Biochemist: The target is an ictacalcin-like protein from the fish group Percomorphaceae, possibly just one domain of it. The binder is a nanobody of 121 residues. What kind of site does it face?

Structural biologist: A largely helical surface with many nonpolar side chains, bordered by loops that carry charged ones. All the structures and binding effects I describe come from prediction, with no laboratory measurement behind them.

Biochemist: The target sequence is: MSDIQKAMALLITSYTKYASKEGDKDTLNKEELKELLQNEFGEMLCKANDKAGIDRIFNDLDKDKNNTVDFGEFVNLVCCLTQMCHEYFIGKR

The starting nanobody is: QVQLVESGGGSVQAGGSLRLSCAASGVTDYIFGMGWFRQAPGKQREFVAAILIFLGTTYYADSVKGRFTITRDNAKNTMYLQMDSLKPEDTAVYYCNAILLTSGLRLEDYWGQGTQVTVSS

Co-folded model of the target and the binder:
């Protein structure tokens, strides 16, 4: 598998691991998103004991306001973060 | 409030070494990246080296690759630049830069005051 194929597979597997725990197995509720952020991103997006931060991220991702985060919304977050990482070096920031 | 304090600058002979430090204090947001820039008299500030904290990746300007090494002490919020095989063209004021990721997912730049590095031939 190419590195891109491996990355796509890991994104799908990582999302599914958290979305499958309760409720609708194809989406993340707020508790599942919190767990994903803490385990996969450490403190980058979610500081320890920052409940307001979790709520804000969830609301930003839940664009259709159905009280869940689907896979597309999760991928958009990862894409945004990947772009931020890449832009850090472009233009010598 | 966030403060970046550089140290370790000074004068050395060509071929010598220096180690710069940048200590970050007053930091409440996630440090997304840290890096070093330099400015020689009459020139624009230029990129030297950076570390992207989340990914642990390091980046170097071509002019310093193989001679400079950036590292970070996670426990102390301190970044280091080991500068080996120094050349007169490395003479500049070296600035620490930190980029913090706010809770609103915005990047904010912070800069130190600079430390002078002088390399004599």
């Amino acid at each position: 598998m190419s590195d891109i194929q491996k990355a796509m597979a890991l994104l799908i597997t990582s999302y599914t691991k958290y979305a499958s725990k309760e409720g609708d197995k194809d989406t993340l509720n707020k508790e599942e998103l919190k767990e994903l952020l803490q385990n996969e991103f450490g403190e980058m997006l979610c500081k320890a004991n920052d409940k307001a931060g979790i709520d804000r991220i969830f609301n930003d991702l839940d664009k259709d306001k159905n009280n869940t985060v689907d896979f597309g919304e999760f991928v958009n977050l990862v894409c945004c973060l990947t772009q931020m990482c890449h832009e850090y070096f472009i233009g010598k920031r | 409030q966030v403060q970046l304090v550089e140290s370790g600058g000074g004068s050395v002979q060509a071929g010598g070494s220096l180690r710069l430090s940048c200590a970050a204090s007053g930091v409440t947001d996630y440090i997304f990246g840290m890096g070093w820039f330099r400015q020689a008299p009459g020139k624009q500030r230029e990129f030297v080296a950076a570390i992207l904290i989340f990914l642990g990746t390091t980046y170097y300007a071509d002019s310093v690759k193989g001679r400079f090494t950036i590292t970070r002490d996670n426990a102390k919020n301190t970044m280091y630049l080991q500068m080996d095989s120094l050349k007169p063209e490395d003479t500049a004021v070296y600035y620490c830069n930190a980029i913090l990721l706010t809770s609103g997912l915005r990047l904010e730049d912070y800069w130190g005051q600079g430390t002078q590095v002088t390399v004599s031939s």

Numbering runs sequentially along each chain, with no antibody scheme. Where does the nanobody sit?

Structural biologist: Its CDR1 and CDR2 cover the target's F41, M44, M84, C85, Y88 and F89. CDR3 shares some of that surface and reaches the target's R56, while the framework meets the target's K92. We compare each mutant with the parent, meaning the best design so far.

Biochemist: What does G33→E do in CDR1?

Structural biologist: Predicted affinity falls sharply. The binder's G33 only grazes the target's Y88, and with glutamate there the nanobody has no reliable placement. A long, charged side chain probably fits poorly so close to that ring. The parent stays.

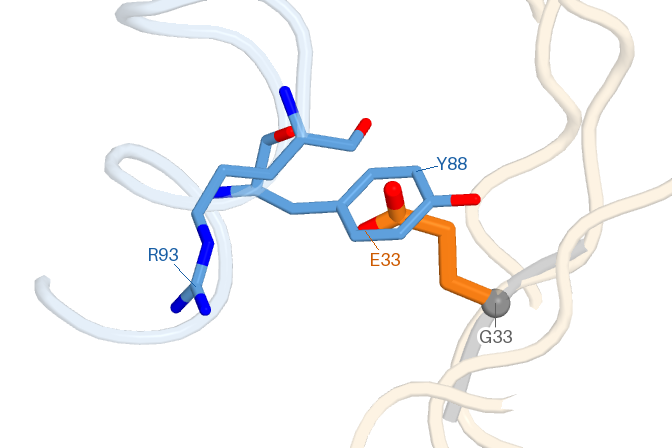
G33→E overlaid on the parent's pose near Y88 and R93, with the old side chain gray, the new one orange and target residues blue. In every panel, a dashed line is a polar contact in that particular model; some don't hold up in repeat predictions, and the text doesn't count them.

Biochemist: And Y30→K/D109→N, in CDR1 and CDR3?

Structural biologist: That mutant is far inferior by the score, and its position on the target is uncertain. In the parent, Y30 lies against the target's E43 and M44, while D109 has no consistent partner. Lysine might pair with E43, but it gives up a broad aromatic face. That loss is a plausible cause, though the two substitutions cannot be separated.

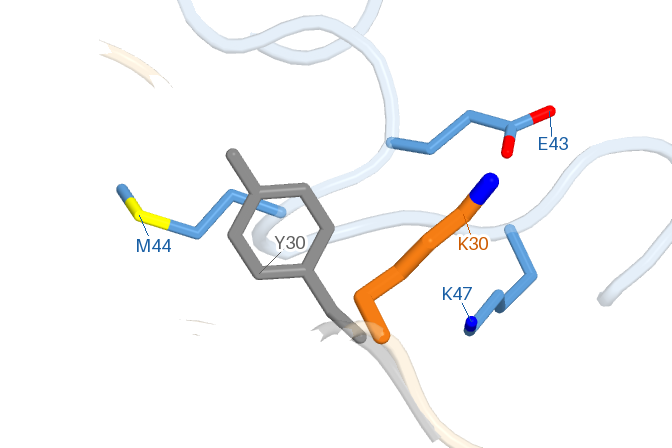
Y30→K superimposed on the parent's pose, with target E43, M44 and K47.

Biochemist: What about Y30→H/G33→A, both in CDR1?

Structural biologist: The pair is predicted to impair binding, and no dependable pose emerges. Histidine is smaller and more polar than tyrosine, so it may cover the target's E43 and M44 less well. Alanine adds a methyl near the target's Y88. This mutant alone cannot tell us which matters, and the parent is unchanged.

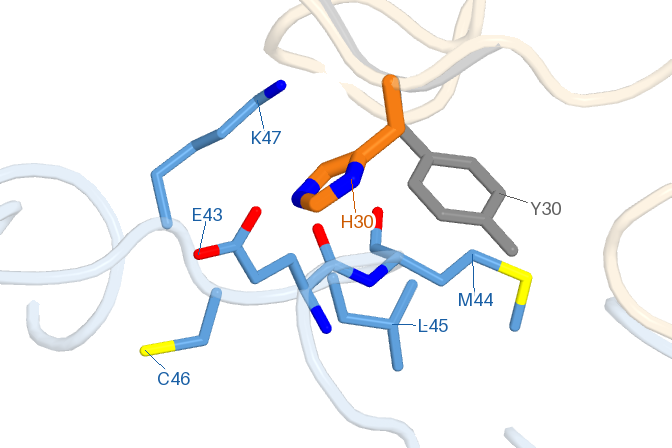
Y30→H placed on the parent's pose, beside target E43, M44 and K47.

Biochemist: How does S103→N fare in CDR3?

Structural biologist: It is about level by the score, so serine stays. The binder's S103 makes a backbone hydrogen bond to the target's R56, whereas asparagine only brushes R56 and L45. That particular bond appears dispensable.

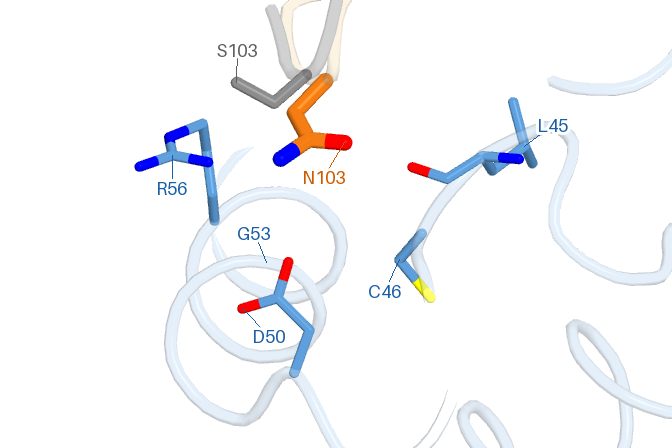
S103→N with nearby target residues, including L45 and R56.

Biochemist: And L105→F, in the same loop?

Structural biologist: Predicted affinity is essentially unchanged. Leucine makes glancing contact with the target's L45 and M84, and phenylalanine settles against L45 and L77. The ring suits those nonpolar neighbours, but the extra packing brings no clear benefit, and leucine is kept.

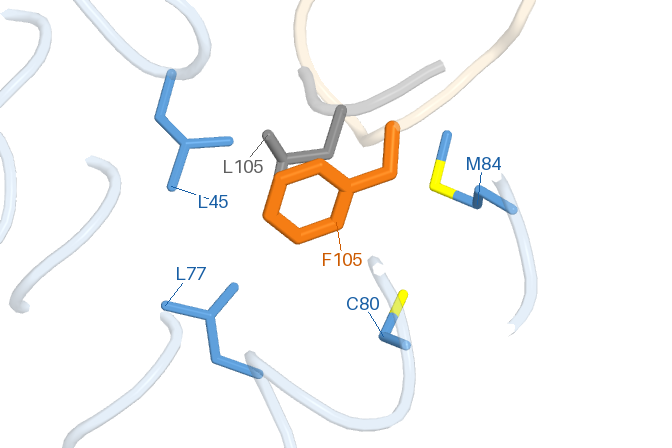
L105→F among target L45, L77, C80 and M84.

Biochemist: What happens with L101→F, also in CDR3?

Structural biologist: The modelled interface deteriorates. The binder's L101 rests on the target's M44, and with phenylalanine the docking becomes uncertain. Both side chains are hydrophobic, so I suspect shape: a wide, rigid ring may not fit where branched leucine does. L101 remains.

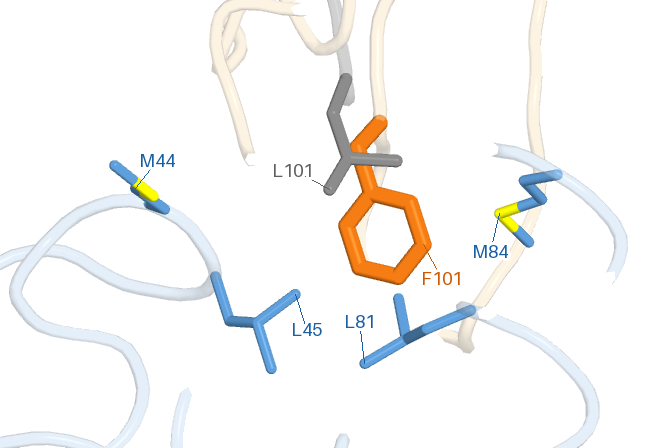
L101→F near target M44, L45, L81 and M84.

Biochemist: What of F32→W/F54→Y, in CDR1 and CDR2?

Structural biologist: Together they are predicted to impair binding severely, leaving no trustworthy pose. The parent's F32 nestles against the target's M84, C85 and Y88, and its F54 against F41 and M44. Tryptophan adds bulk and tyrosine adds a hydroxyl, and either could disturb such nonpolar packing. Both phenylalanines stay.

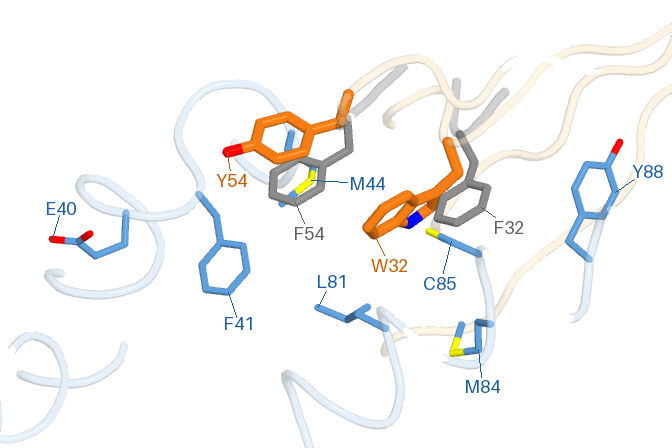
F32→W/F54→Y with target residues including F41, M44, M84, C85 and Y88.

Biochemist: How about A50→G/S103→Q, in CDR2 and CDR3?

Structural biologist: Predicted affinity rises, and this mutant becomes the parent. At position 50, alanine's contact with the target's Y88 gives way to a light touch on F89. At 103, glutamine lies along the target's R56, replacing serine's backbone hydrogen bond. The binder's framework F47 also gains the target's F89, while F32 loses Y88. Glutamine's reach may help, or glycine may let the surfaces settle differently, but neither can take the credit alone.

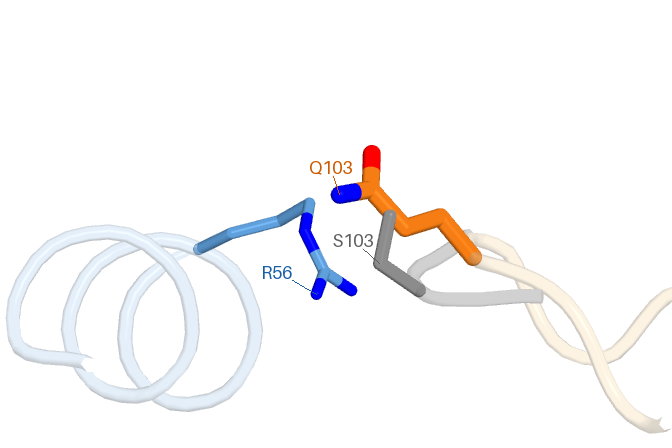
S103→Q beside target R56.

Biochemist: From that parent, what does F32→Y/L105→I give, in CDR1 and CDR3?

Structural biologist: A large fall in predicted affinity, with no well-defined placement. In this parent F32 contacts the target's M84 and C85, and L105 also sits on M84. A hydroxyl at 32 may be buried without a partner, and isoleucine branches closer to the backbone than leucine. Either could spoil the fit around M84, so neither is kept.

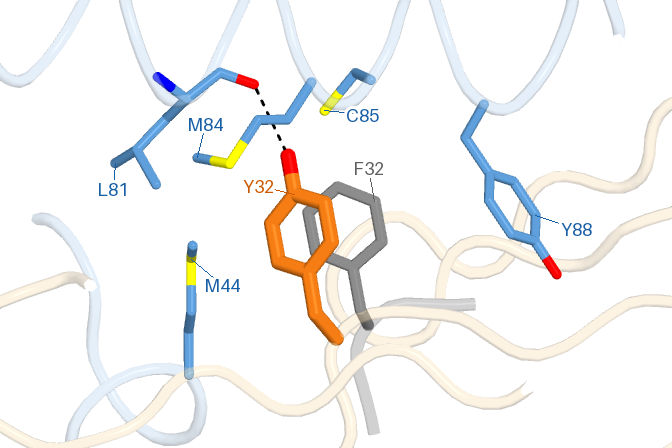
F32→Y near target M44, L81, M84, C85 and Y88.

Biochemist: And G33→A by itself, in CDR1?

Structural biologist: The modelled interface improves, giving us a new parent. Glycine has no stable contact here, whereas alanine's methyl meets the target's Y88. The binder's M34 gains a backbone hydrogen bond to Y88, and I99 and L107 engage the target's R93, although F47 and L52 lose the target's F89. The space seems to suit a methyl but not a glutamate. This also casts suspicion on histidine in Y30→H/G33→A, though that mutant has a different parent.

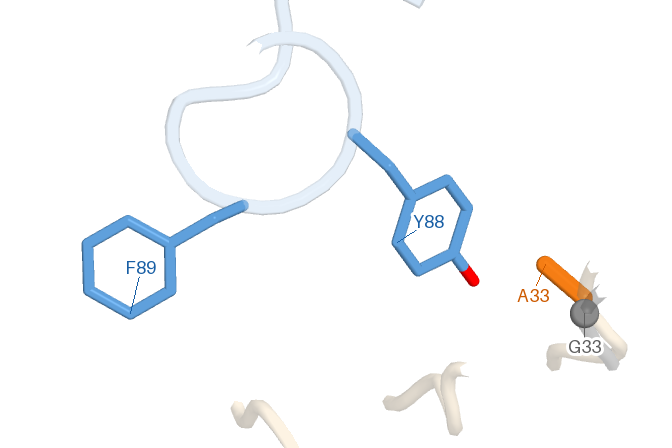
G33→A next to target Y88 and F89.

Biochemist: What does L107→Y do in CDR3?

Structural biologist: It is markedly inferior by the score. Leucine contacts the target's M84 and R93 and makes a backbone hydrogen bond to R93. Tyrosine keeps only M84, and the nanobody shifts. New contacts, from the binder's G35 to the target's Y88 and from L105 to the target's L77, do not compensate. The larger ring probably cannot sit in a way that preserves the hold on R93, so leucine stays.

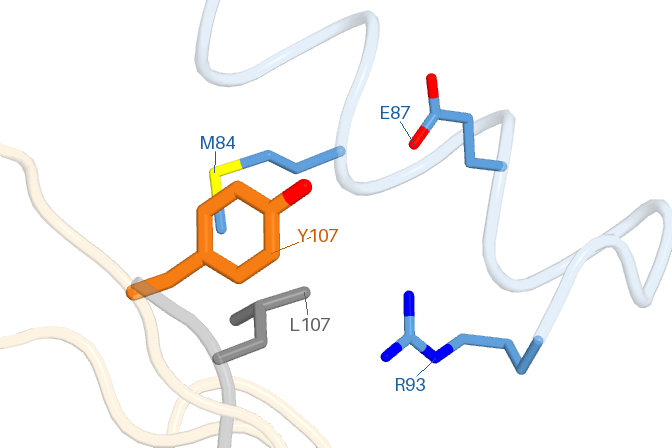
L107→Y with target M84, E87 and R93.

Biochemist: And G50→S in CDR2?

Structural biologist: Serine is predicted to impair binding. Where glycine just skims the target's Y88, serine presses against it and forms a hydrogen bond. The binder's F32 also regains Y88, and F47 meets the target's K92. But M34 loses its backbone bond to Y88, I99 loses the target's R93, and L107 loses its backbone bond to R93. One local gain seems to cost more elsewhere, and glycine is retained.

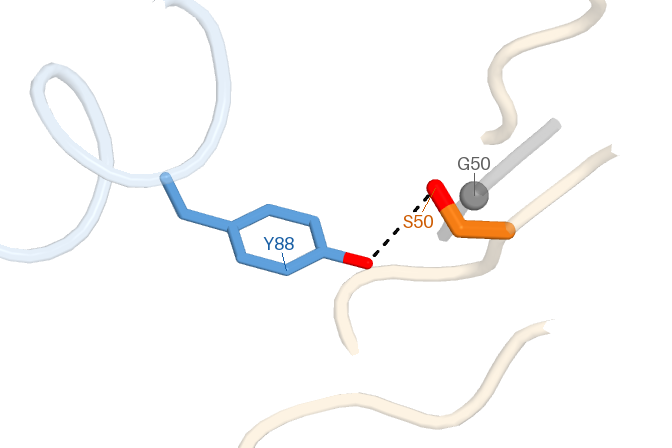
G50→S beside target Y88.

Biochemist: What about G50→W at the same CDR2 position?

Structural biologist: The modelled interface deteriorates badly. Tryptophan replaces glycine's light contact with packing against the target's Y88 and K92, and the pose moves. New contacts include a salt bridge from the binder's D109 to K92, but M34 and L52 lose their interactions with Y88, and I99 loses the target's R93. As with serine, added volume appears to disturb how Y88 is seated. The parent stands.

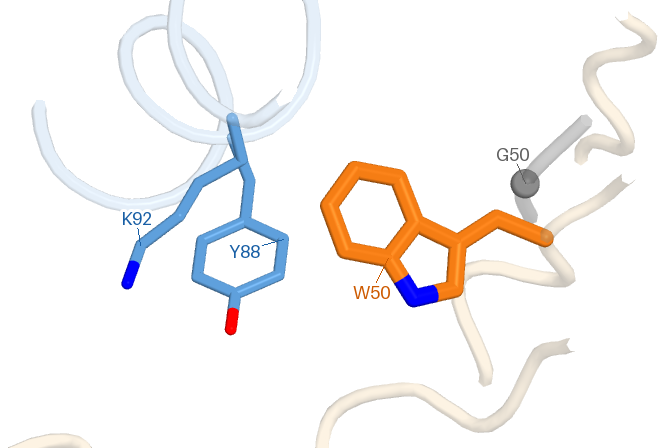
G50→W with target Y88 and K92.

Biochemist: How does L107→D fare in CDR3?

Structural biologist: Predicted affinity falls steeply. One might expect aspartate to pair with the target's R93, but it loses both of leucine's interactions there and keeps only the target's M84, a poor neighbour for a charge. The nanobody shifts, and despite some new contacts its L101 leaves the target's M44. Taken with tyrosine, this suggests that 107 needs leucine's size and nonpolar character, so L107 remains.

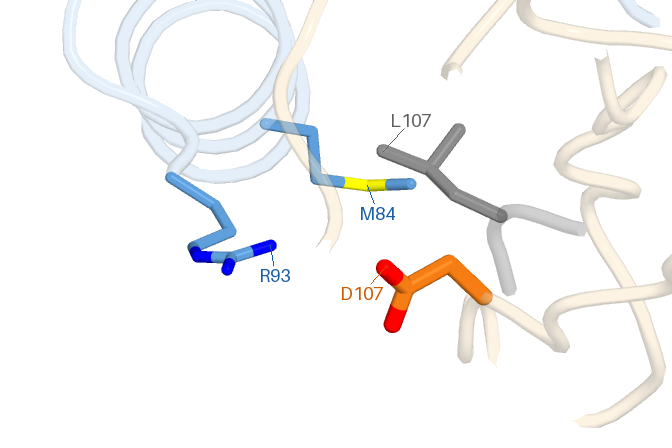
L107→D near target M84 and R93.

Biochemist: And F32→L/D109→P, in CDR1 and CDR3?

Structural biologist: That pair is predicted to impair binding greatly, and the placement becomes unreliable. In this parent F32 spans the target's M44, M84 and C85, and D109 forms a salt bridge with the target's R93. Leucine offers less surface, while proline removes the charge and constrains the backbone. Either could be responsible, and neither is carried forward.

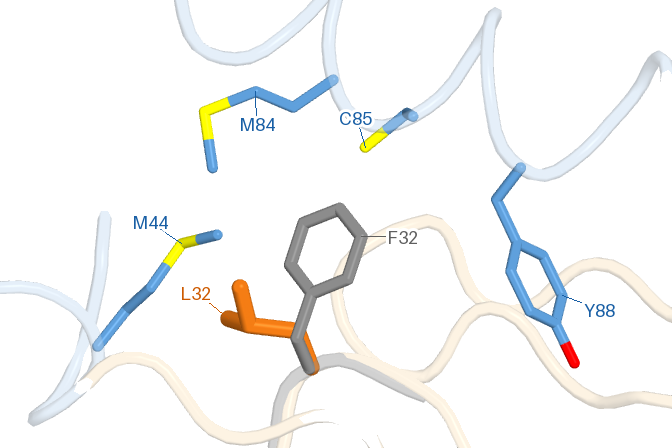
F32→L overlaid on the parent's pose, with target M44, M84, C85 and Y88.

Biochemist: What comes of Y59→K/E108→H, in CDR2 and CDR3?

Structural biologist: It is superior by the score and becomes the parent. The binder's Y59 leans on the target's Y88 and F89. Lysine keeps the F89 contact and adds a hydrogen bond to its backbone, plausibly because an amine suits exposed carbonyls at a helix end. Position 108 only grazes the target's R93 with either residue, and L105 gains packing on the target's L81 and M84. The lysine bond is an attractive explanation, but histidine may contribute too.

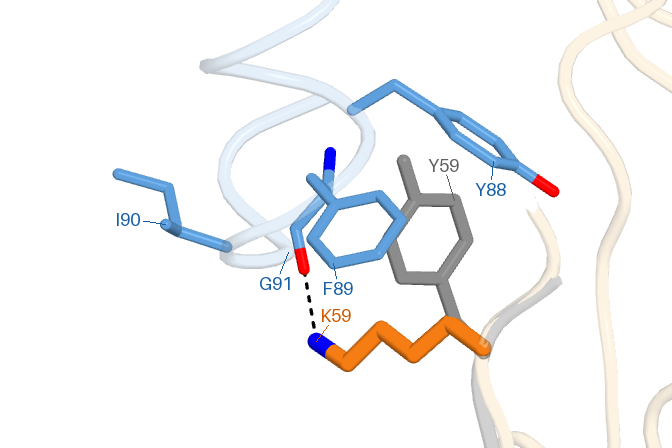
Y59→K beside target Y88, F89, I90 and G91.

Biochemist: Which design is best overall?

Structural biologist: That one, carrying G33→A/A50→G/Y59→K/S103→Q/E108→H. It is far superior to the start by the score, and its interface is modelled with confidence, though real binding remains unknown. Its sequence is: QVQLVESGGGSVQAGGSLRLSCAASGVTDYIFAMGWFRQAPGKQREFVAGILIFLGTTKYADSVKGRFTITRDNAKNTMYLQMDSLKPEDTAVYYCNAILLTQGLRLHDYWGQGTQVTVSS

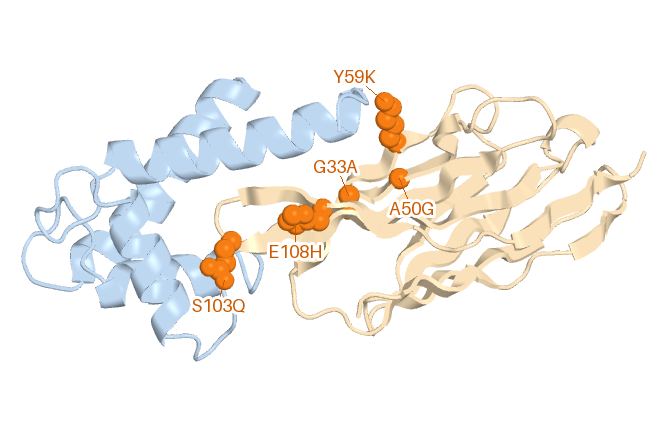
The whole final complex, with the target pale blue, the binder pale orange and side chains that differ from the start shown as orange spheres.

Biochemist: So what does this target want from a binder?

Structural biologist: The predictions favor closely fitted nonpolar side chains over the target's F41, M44, M84 and C85. The binder supplies phenylalanines at 32 and 54, leucines at 55, 101 and 107, and tyrosine at 30, although 30, 32 and 54 are only ever changed alongside other positions. Position 105 accepts leucine or phenylalanine. Around the target's Y88, the favored arrangement is alanine at 33 and glycine at 50, with L52 and I99 packing against the ring.

At the rim, the best model uses long polar side chains: K59 to the backbone of the target's F89, and Q103 to the target's R56, each introduced with a second substitution. The binder's I99, L107 and D109 hold the target's R93.

The predictions argue against a long, charged residue at 33, serine or tryptophan at 50, a ring at 101, and a ring or an acid at 107. They also warn against gaining a single contact at the expense of the arrangement around the target's Y88 and R93.